# A minibinder on the helices of a MarR-type domain

The starting design is an 89-residue minibinder, set against a helical patch on an HTH MarR-type domain-containing protein from Sphingomonadales. All structures here are computed, so every effect on binding is a prediction rather than a measurement.

Target sequence: MKDTEQTKSALLSIRKIEKIKISVLGECYSTLGNVVWQILCEIYLRTIDGVDFSGRDLAQSIFLTESLTMRFTAVLEAEGLIESSGETVSELDGHLSLTELGVLKVSQIIAESANESSHEIDTREARAFFE

Starting binder: MKVSREQLKAIVEQLAEVPEAGVTDPLEIQLATAESLKKEGKADASKAFLYLPVWLAMNDPGQFDRIMEAVETDKDRAVELLERSYARI

A model of the two together, with the target as the first chain:
């Protein structure tokens, strides 16, 4: 059925995107999972707009406790992916931003994911076939 | 996650030096331990330790508390609990 083939194509694309995240973020993503990606994305959005974004704001945006959120940010700081304007990572009111490395890695995942969606299956040719 | 026995012992020794039960935020204890390990030149142990409380909070709530209790009463047991936890990561 045409819908079954579209579902399979979408699932294969999702699987390849997960592999990209693992490849770019390594053990951090493979061990701690999707919350890492969520945090990096939320910080990325505020970093590029120059908007203040605290650990307290982050916890609210991802629906986690402040304590658990700051445990994740401690790992991400140790991996060199984020930084804070506060004196320590435990300062919930310090402003979070991605480091240059963090921006590079998030941007790389986004770029590779967009290319995989375009090149994994020739969507234009596949679409024409099914019309 | 593979962490050597020597690194596990270093983590336990640092956790045993945590002051002020009941007043200190567990996150601050966690970060202070990681910082102390890093300052002692044990950067790999420090990073491996930062992953543990996060992973346990998501996957085995209460296990970190059991590890901290063991640190206070039986350091060899604490090393064993850490080793088994890291094997799951």
């Amino acid at each position: 059925m045409k819908d079954t083939e579209q579902t399979k194509s979408a699932l294969l694309s999702i699987r390849k995107i997960e592999k990209i995240k693992i490849s770019v973020l390594g053990e951090c993503y493979s061990t701690l999972g999707n919350v890492v990606w969520q945090i990096l994305c939320e910080i990325y959005l505020r970093t590029i707009d120059g908007v203040d974004f605290s650990g307290r704001d982050l916890a609210q945006s991802i629906f986690l406790t402040e304590s658990l959120t700051m445990r994740f940010t401690a790992v991400l700081e140790a991996e060199g992916l984020i930084e804070s304007s506060g004196e320590t990572v435990s300062e919930l009111d310090g402003h979070l931003s991605l480091t240059e490395l963090g921006v590079l890695k998030v941007s790389q995942i986004i770029a590779e994911s967009a290319n995989e969606s375009s090149h994994e299956i020739d969507t234009r040719e596949a679409r024409a076939f099914f019309e | 996650m593979k962490v050597s026995r020597e690194q596990l012992k270093a983590i336990v020794e640092q956790l045993a030096e945590v002051p002020e039960a009941g007043v200190t935020d567990p996150l601050e204890i966690q970060l202070a331990t990681a910082e102390s390990l890093k300052k002692e030149g044990k950067a790999d142990a420090s990073k491996a330790f930062l992953y543990l409380p996060v992973w346990l909070a998501m996957n085995d709530p209460g296990q970190f508390d059991r590890i901290m209790e063991a640190v206070e009463t039986d350091k060899d047991r604490a090393v064993e609990l850490l080793e088994r936890s890291y094997a799951r990561i």

The binder's helix 3 supplies most of the interface, laying Leu50, Tyr51, Val54, Trp55 and Met58 across a largely nonpolar surface that includes the target's Leu32, Phe72, Ala74 and Val75. At one edge, binder Lys47 forms a salt bridge with target Glu79. Helix 2 lies against target Met70 and Arg71, and the binder's two ends reach target Glu27 and Thr31.

Each variant is built on, and compared with, the best design so far, called the parent. All swaps are in the binder.

## Helix 1 and the central face of helix 3

Binder Gln14, in helix 1, has no lasting contact with the target. Is binding lost with Q14M?

Prediction: No, it's gained, and this variant becomes the parent. Met14 also stays clear of the target, although binder Gln30 now hydrogen-bonds to target Arg71. Any benefit is probably indirect, perhaps through the packing of the binder's own helices.

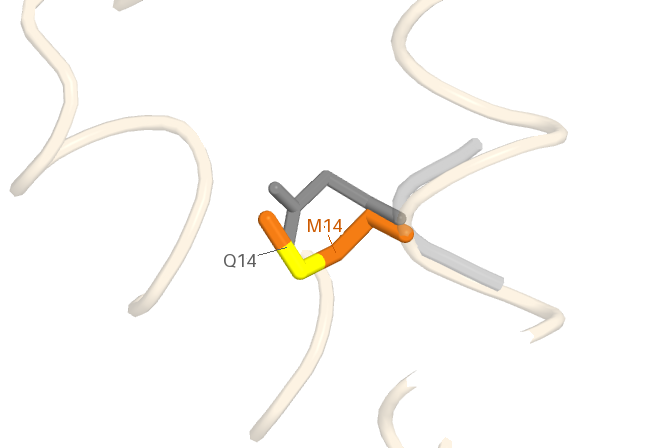
Q14M, with no target residue near enough to draw; in close-ups the old side chain is gray, the new one orange and target residues blue. Dashes in these pictures mark polar contacts in a single prediction; the text goes by what most predictions agree on, which may be fewer bonds.

In helix 3, binder Leu50 rests on target Ala74, while Pro53 only grazes target Arg71. Does L50F/P53E improve binding, or is it a liability?

Prediction: It's a serious liability. Phe50 extends to target Val75 and Ala78, and Glu53 forms a salt bridge with Arg71, but binder Trp55 leaves target Leu32 and binder Leu31 leaves target Ser90. The larger side chains may disturb the fit, though neither can be blamed individually.

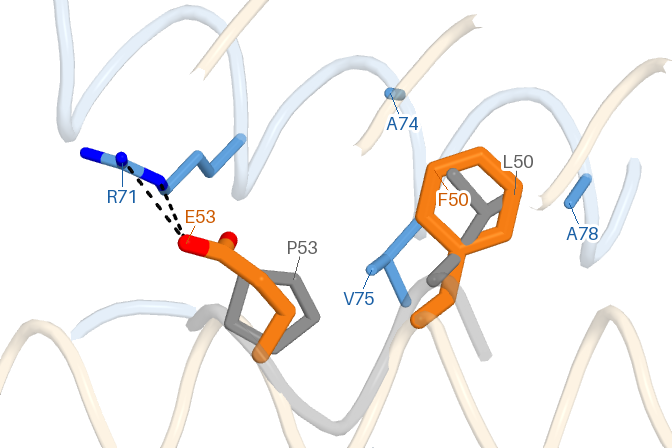
L50F/P53E with target Arg71, Ala74, Val75 and Ala78.

Binder Gln30, in helix 2, hydrogen-bonds to target Arg71, and Val54, in helix 3, nestles among target Leu32, Arg71 and Phe72. In the model, does Q30A/V54Q tighten or loosen the complex?

Prediction: It loosens the complex severely, and the binder's placement becomes too uncertain to read contacts from. Alanine cannot make the side-chain hydrogen bond, and glutamine brings a polar amide to a greasy site. Either could be responsible.

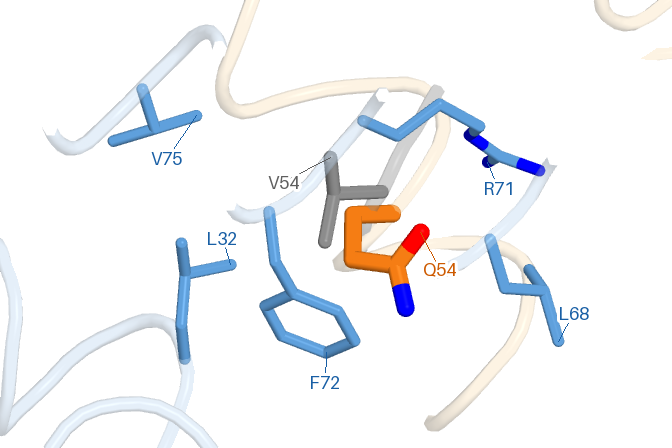
The V54Q swap with target Leu32, Leu68, Arg71, Phe72 and Val75.

## The C-terminal loop and the hydrophobic center

Binder Lys9, in helix 1, makes no steady contact with the target, and the terminal Ile89 leans on target Thr31. Should K9E/I89M go forward into affinity maturation?

Prediction: Yes; it seems to boost binding, and both swaps join the parent. Glu9 remains off the interface, Met89 still meets Thr31, and binder Leu31 loses touch with target Ser90. These contacts do not explain the gain or show which swap matters.

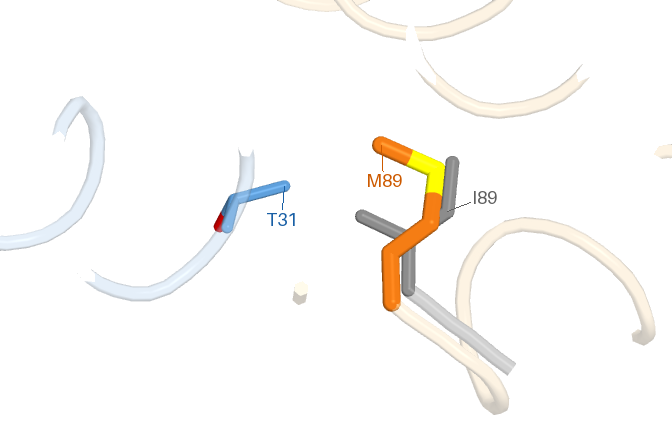
The I89M swap beside target Thr31.

Binder Val54 still sits at the center, against target Leu32, Arg71 and Phe72. Does binding suffer with V54W?

Prediction: Yes, it declines sharply. Trp54 keeps those neighbors and adds target Leu68, but binder Tyr51, Trp55 and Met89 lose their packing against target Glu79, Leu32 and Thr31, respectively. The indole ring is probably too large, propping the surfaces apart even as it touches more of the target itself.

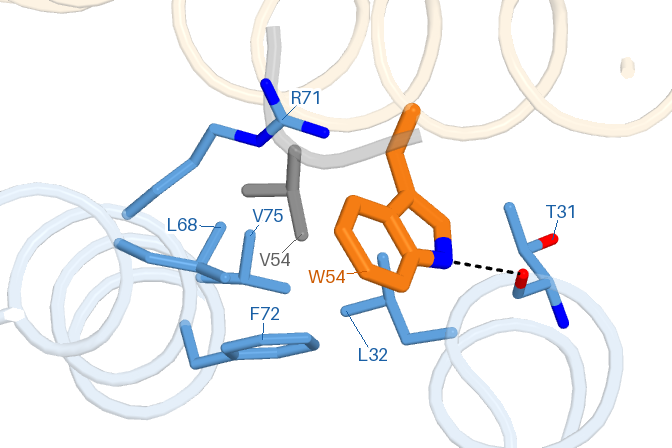
V54W among target Thr31, Leu32, Leu68, Arg71, Phe72 and Val75.

## Helix 2 and the flanks of helix 3

Binder Leu27, in helix 2, lies across target Ser67, Met70 and Arg71, and Leu50 covers target Ala74. Is L27I/L50I an improvement or a liability?

Prediction: It's a major liability. Ile27 trades target Ser67 for Ser90, while Ile50 leaves Ala74 and only brushes Val75 and Ala78. Binder Lys47 and Tyr51 both stop packing against target Glu79. Isoleucine branches closer to the backbone than leucine, which could matter at either position.

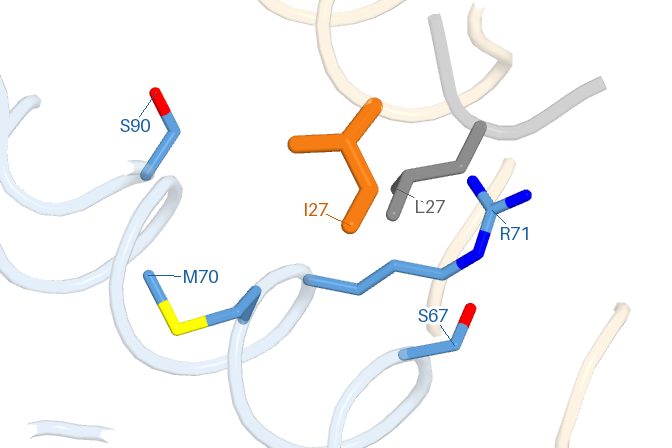
The L27I swap with target Ser67, Met70, Arg71 and Ser90.

Binder Ala57, in helix 3, is just within reach of target Leu68. Does A57T tighten or loosen the modelled complex?

Prediction: Neither; it is essentially unchanged, and the parent keeps alanine. Thr57 makes fuller contact with Leu68, while binder Tyr51 packs less against target Glu79. There seems to be room for a slightly larger side chain, but no net reward.

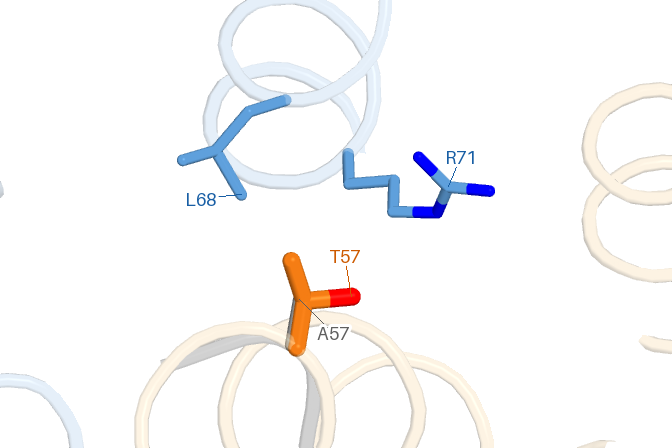
A57T beside target Leu68 and Arg71.

Binder Leu50 remains seated on target Ala74. Should L50I, taken alone, be kept for affinity maturation?

Prediction: No; it seems to undermine binding badly. Ile50 touches target Ala74, Val75 and Ala78, but binder Gln30 loses its hydrogen bond to target Arg71, and binder Leu27 and Lys47 slip off target Ser67 and Ala78. Branching at the beta carbon may force helix 3 to sit differently. This swap could by itself account for the L27I/L50I result.

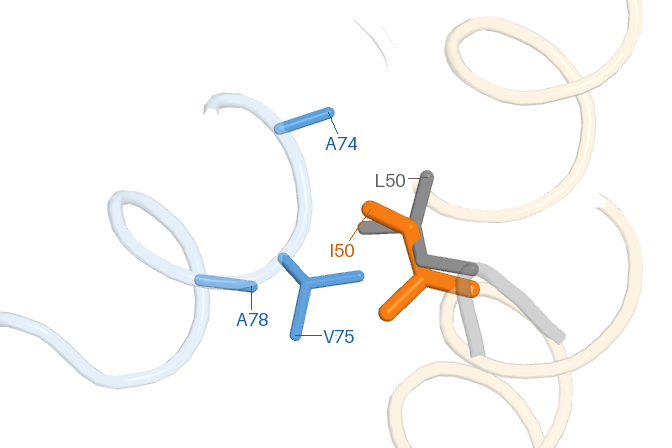
L50I with target Ala74, Val75 and Ala78.

Binder Leu27 spans target Ser67, Met70 and the positively charged Arg71. Is binding lost with L27E?

Prediction: Yes, binding declines. Glu27 on the binder hydrogen-bonds to Ser67, but gives up Met70 and Arg71 and forms no salt bridge. Binder Lys47 and Trp55 also lose contacts. Covering the methionine and the arginine's carbon chain appears to be worth more than the new polar bond.

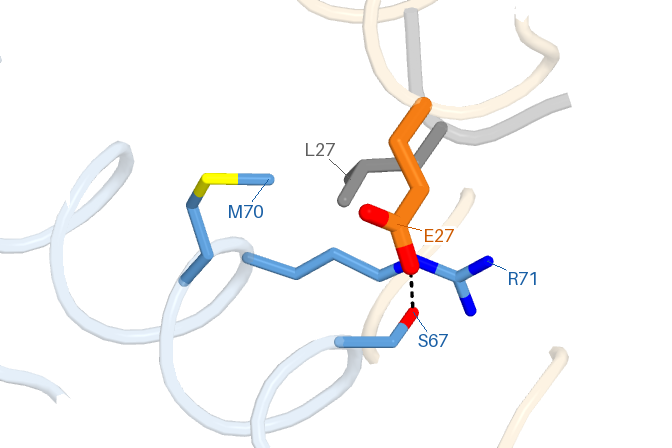
L27E with target Ser67, Met70 and Arg71.

Binder Pro53 lies within helix 3, in marginal contact with target Arg71. Does P53A help binding or hinder it?

Prediction: It helps, and the variant becomes the parent. Ala53 is just as marginal a contact, but binder Ala57 now meets Arg71 and Met58 reaches target Leu68, while Trp55 releases target Thr31 and Leu32. Proline lacks the backbone NH that helical hydrogen bonding needs, so alanine may let the helix settle without adding bulk.

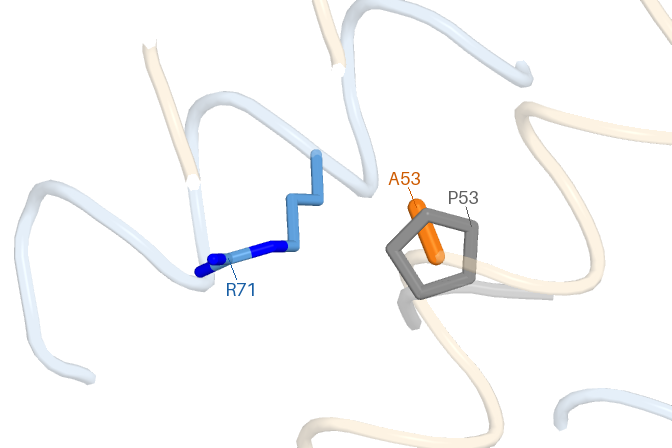
P53A beside target Arg71.

## The charged edge and the nonpolar patch

Binder Lys47, in helix 3, lies against target Ala78 and forms the salt bridge with Glu79; Ala53 skims target Arg71. In the model, does K47L/A53K make the complex tighter or looser?

Prediction: Much looser. The binder shifts position, neither new side chain holds a steady contact, and binder Leu27 comes away from target Ser67, Met70 and Arg71. Losing the salt bridge and putting a positive charge near Arg71 are both plausible causes, which this variant cannot separate.

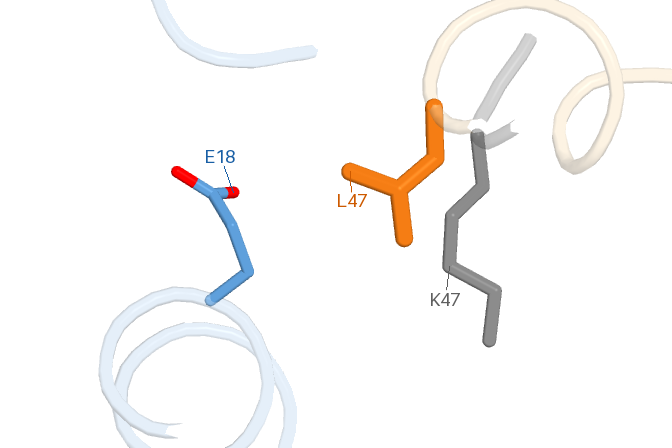
The K47L swap, with the old binder overlaid on the new pose and target Glu18 drawn.

Binder Leu50 again has target Ala74 as its partner. Does L50M belong in an affinity-maturation round?

Prediction: It's optional; binding seems unaffected, so leucine stays. Met50 holds Ala74 and also reaches target Arg71. Methionine is flexible and, like leucine, unbranched at the beta carbon, which may let it fit where isoleucine or a rigid ring struggles.

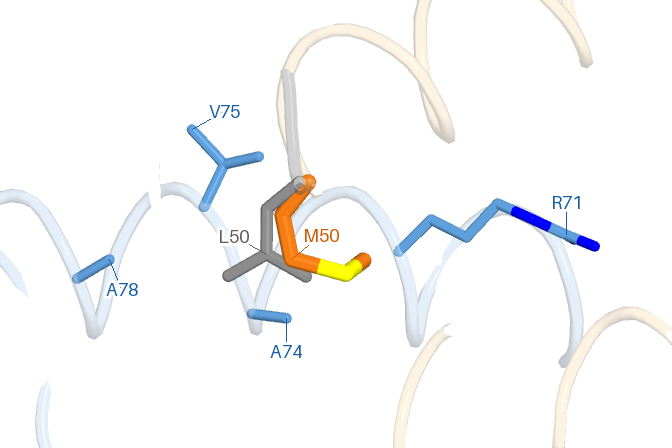
L50M with target Arg71, Ala74, Val75 and Ala78.

Binder Met89, at the end of the chain, rests on target Thr31. Is any binding lost with M89L?

Prediction: No, it's preserved, and the parent is unchanged. Leu89 makes the same contact. Isoleucine, methionine and leucine all reach Thr31, suggesting that this loop position accommodates several nonpolar shapes.

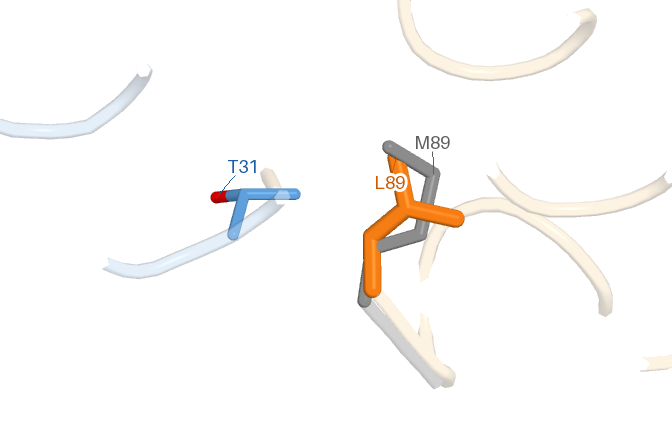
M89L beside target Thr31.

In helix 3, binder Val54 contacts target Leu32, Arg71 and Phe72, and Met58 covers target Leu32, Leu68 and Phe72. Does V54N/M58K improve binding, or is it a liability?

Prediction: It's a severe liability. Asn54 keeps Leu32 and Arg71, Lys58 makes only glancing contact with Leu32, and neither holds Phe72. An amide and a charged amine are costly to bury against nonpolar side chains, which likely explains the drop, though their separate shares are unknown.

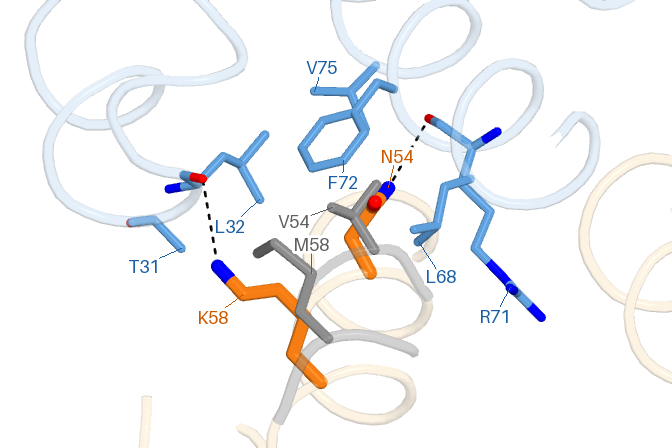
V54N/M58K with target Thr31, Leu32, Leu68, Arg71, Phe72 and Val75.

## Helix 2, the tyrosine site and the N-terminal loop

Binder Leu27 continues to bridge target Ser67, Met70 and Arg71. Does L27I on its own tighten or loosen the modelled complex?

Prediction: Neither; it stays about the same, and leucine is retained. Ile27 lets go of Ser67 but keeps Met70 and Arg71. Read alongside L27E, this suggests that nonpolar cover of Met70 and Arg71 is what counts. It also points to position 50 as the trouble in L27I/L50I, although the parent has changed since then.

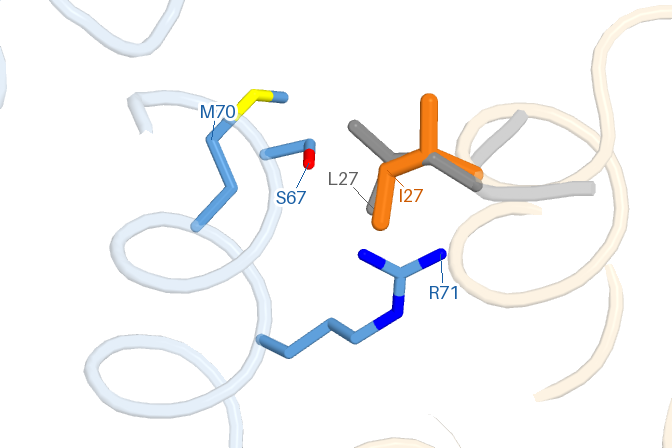
L27I with target Ser67, Met70 and Arg71.

Binder Leu31, in helix 2, only brushes target Met70 and Ala74. Should L31S be taken into affinity maturation?

Prediction: It's optional; binding seems about the same, and the swap is not carried forward. Ser31 has no lasting contact with the target, so the leucine's light touch probably contributes little.

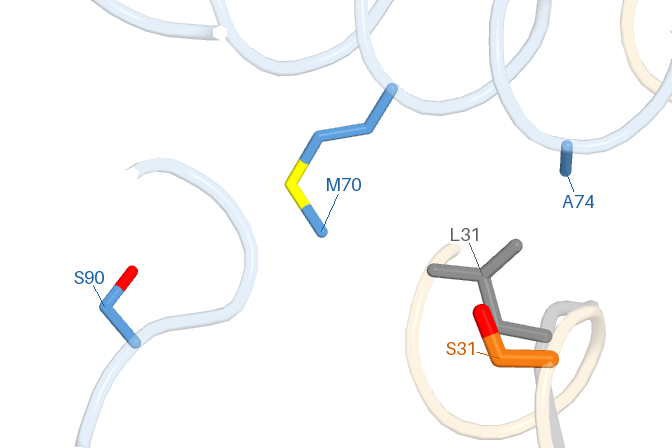
L31S with target Met70, Ala74 and Ser90.

Binder Tyr51, in helix 3, lies against target Cys28, Leu32 and Val75 and hydrogen-bonds to Glu79. Is binding lost with Y51E?

Prediction: Yes, it falls steeply. Glu51 retains only Val75 and brings its negative charge close to target Glu79. The swap removes a broad aromatic surface and replaces a hydrogen bond with likely repulsion, and both probably hurt.

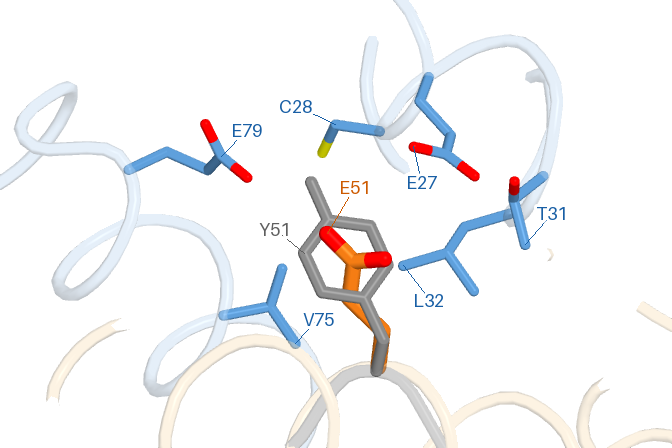
Y51E with target Glu27, Cys28, Thr31, Leu32, Val75 and Glu79.

Binder Met1, in the N-terminal loop, touches target Glu27. Is M1F a benefit to binding or a liability?

Prediction: Neither; it's neutral, and methionine stays. Phe1 keeps target Glu27 and adds Thr31, while binder Met58 loses target Leu32. Extra contact from a presumably mobile chain end seems to bring no net gain.

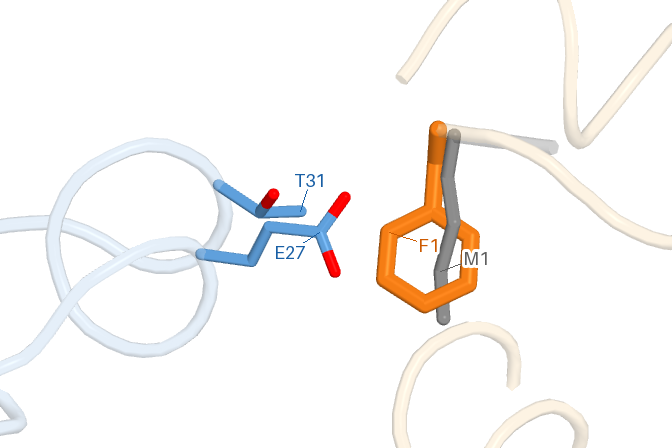
M1F beside target Glu27 and Thr31.

## The whole interface

The best design overall carries K9E/Q14M/P53A/I89M. It is predicted to bind far better than the starting design, and its interface is modelled with confidence.

Final binder: MKVSREQLEAIVEMLAEVPEAGVTDPLEIQLATAESLKKEGKADASKAFLYLAVWLAMNDPGQFDRIMEAVETDKDRAVELLERSYARM

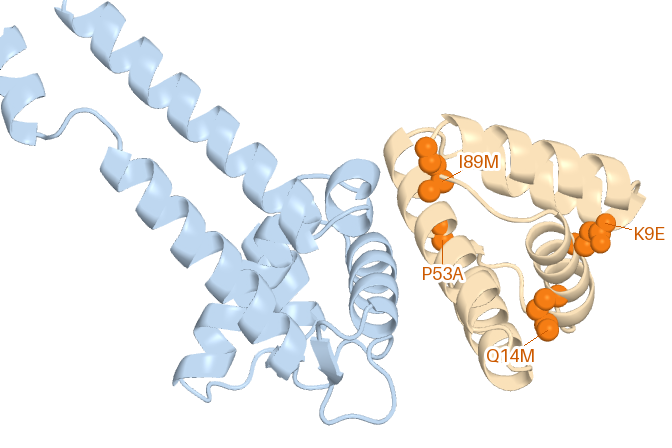
The final complex, with the target pale blue, the binder pale orange and the side chains that differ from the start as orange spheres.

For this target, the predictions favor a helix with a closely fitted nonpolar face. Binder position 54 suits a compact hydrophobe such as valine against target Leu32 and Phe72, with Met58 alongside. Position 51 suits tyrosine, which covers nonpolar surface and hydrogen-bonds to target Glu79. Position 50 takes leucine or methionine over target Ala74, and position 53 does best with small, helix-friendly alanine.

Around that core, the models favor leucine or isoleucine at binder position 27, covering target Met70 and Arg71. Binder Lys47 and Gln30 supply polar links to target Glu79 and Arg71 and look worth keeping, though neither is swapped alone. Binder positions 1, 31, 57 and 89 tolerate the single swaps tried, and the gain with Met14 suggests that positions outside the interface deserve attention too.

The predictions argue against tryptophan at binder position 54, isoleucine at 50 and glutamate at 27 or 51. Paired swaps also caution against polar groups at 54 and 58 and charges at 53. Above all, they favor preserving the fit of the whole face, since a side chain that gains contacts of its own can cost its neighbors theirs.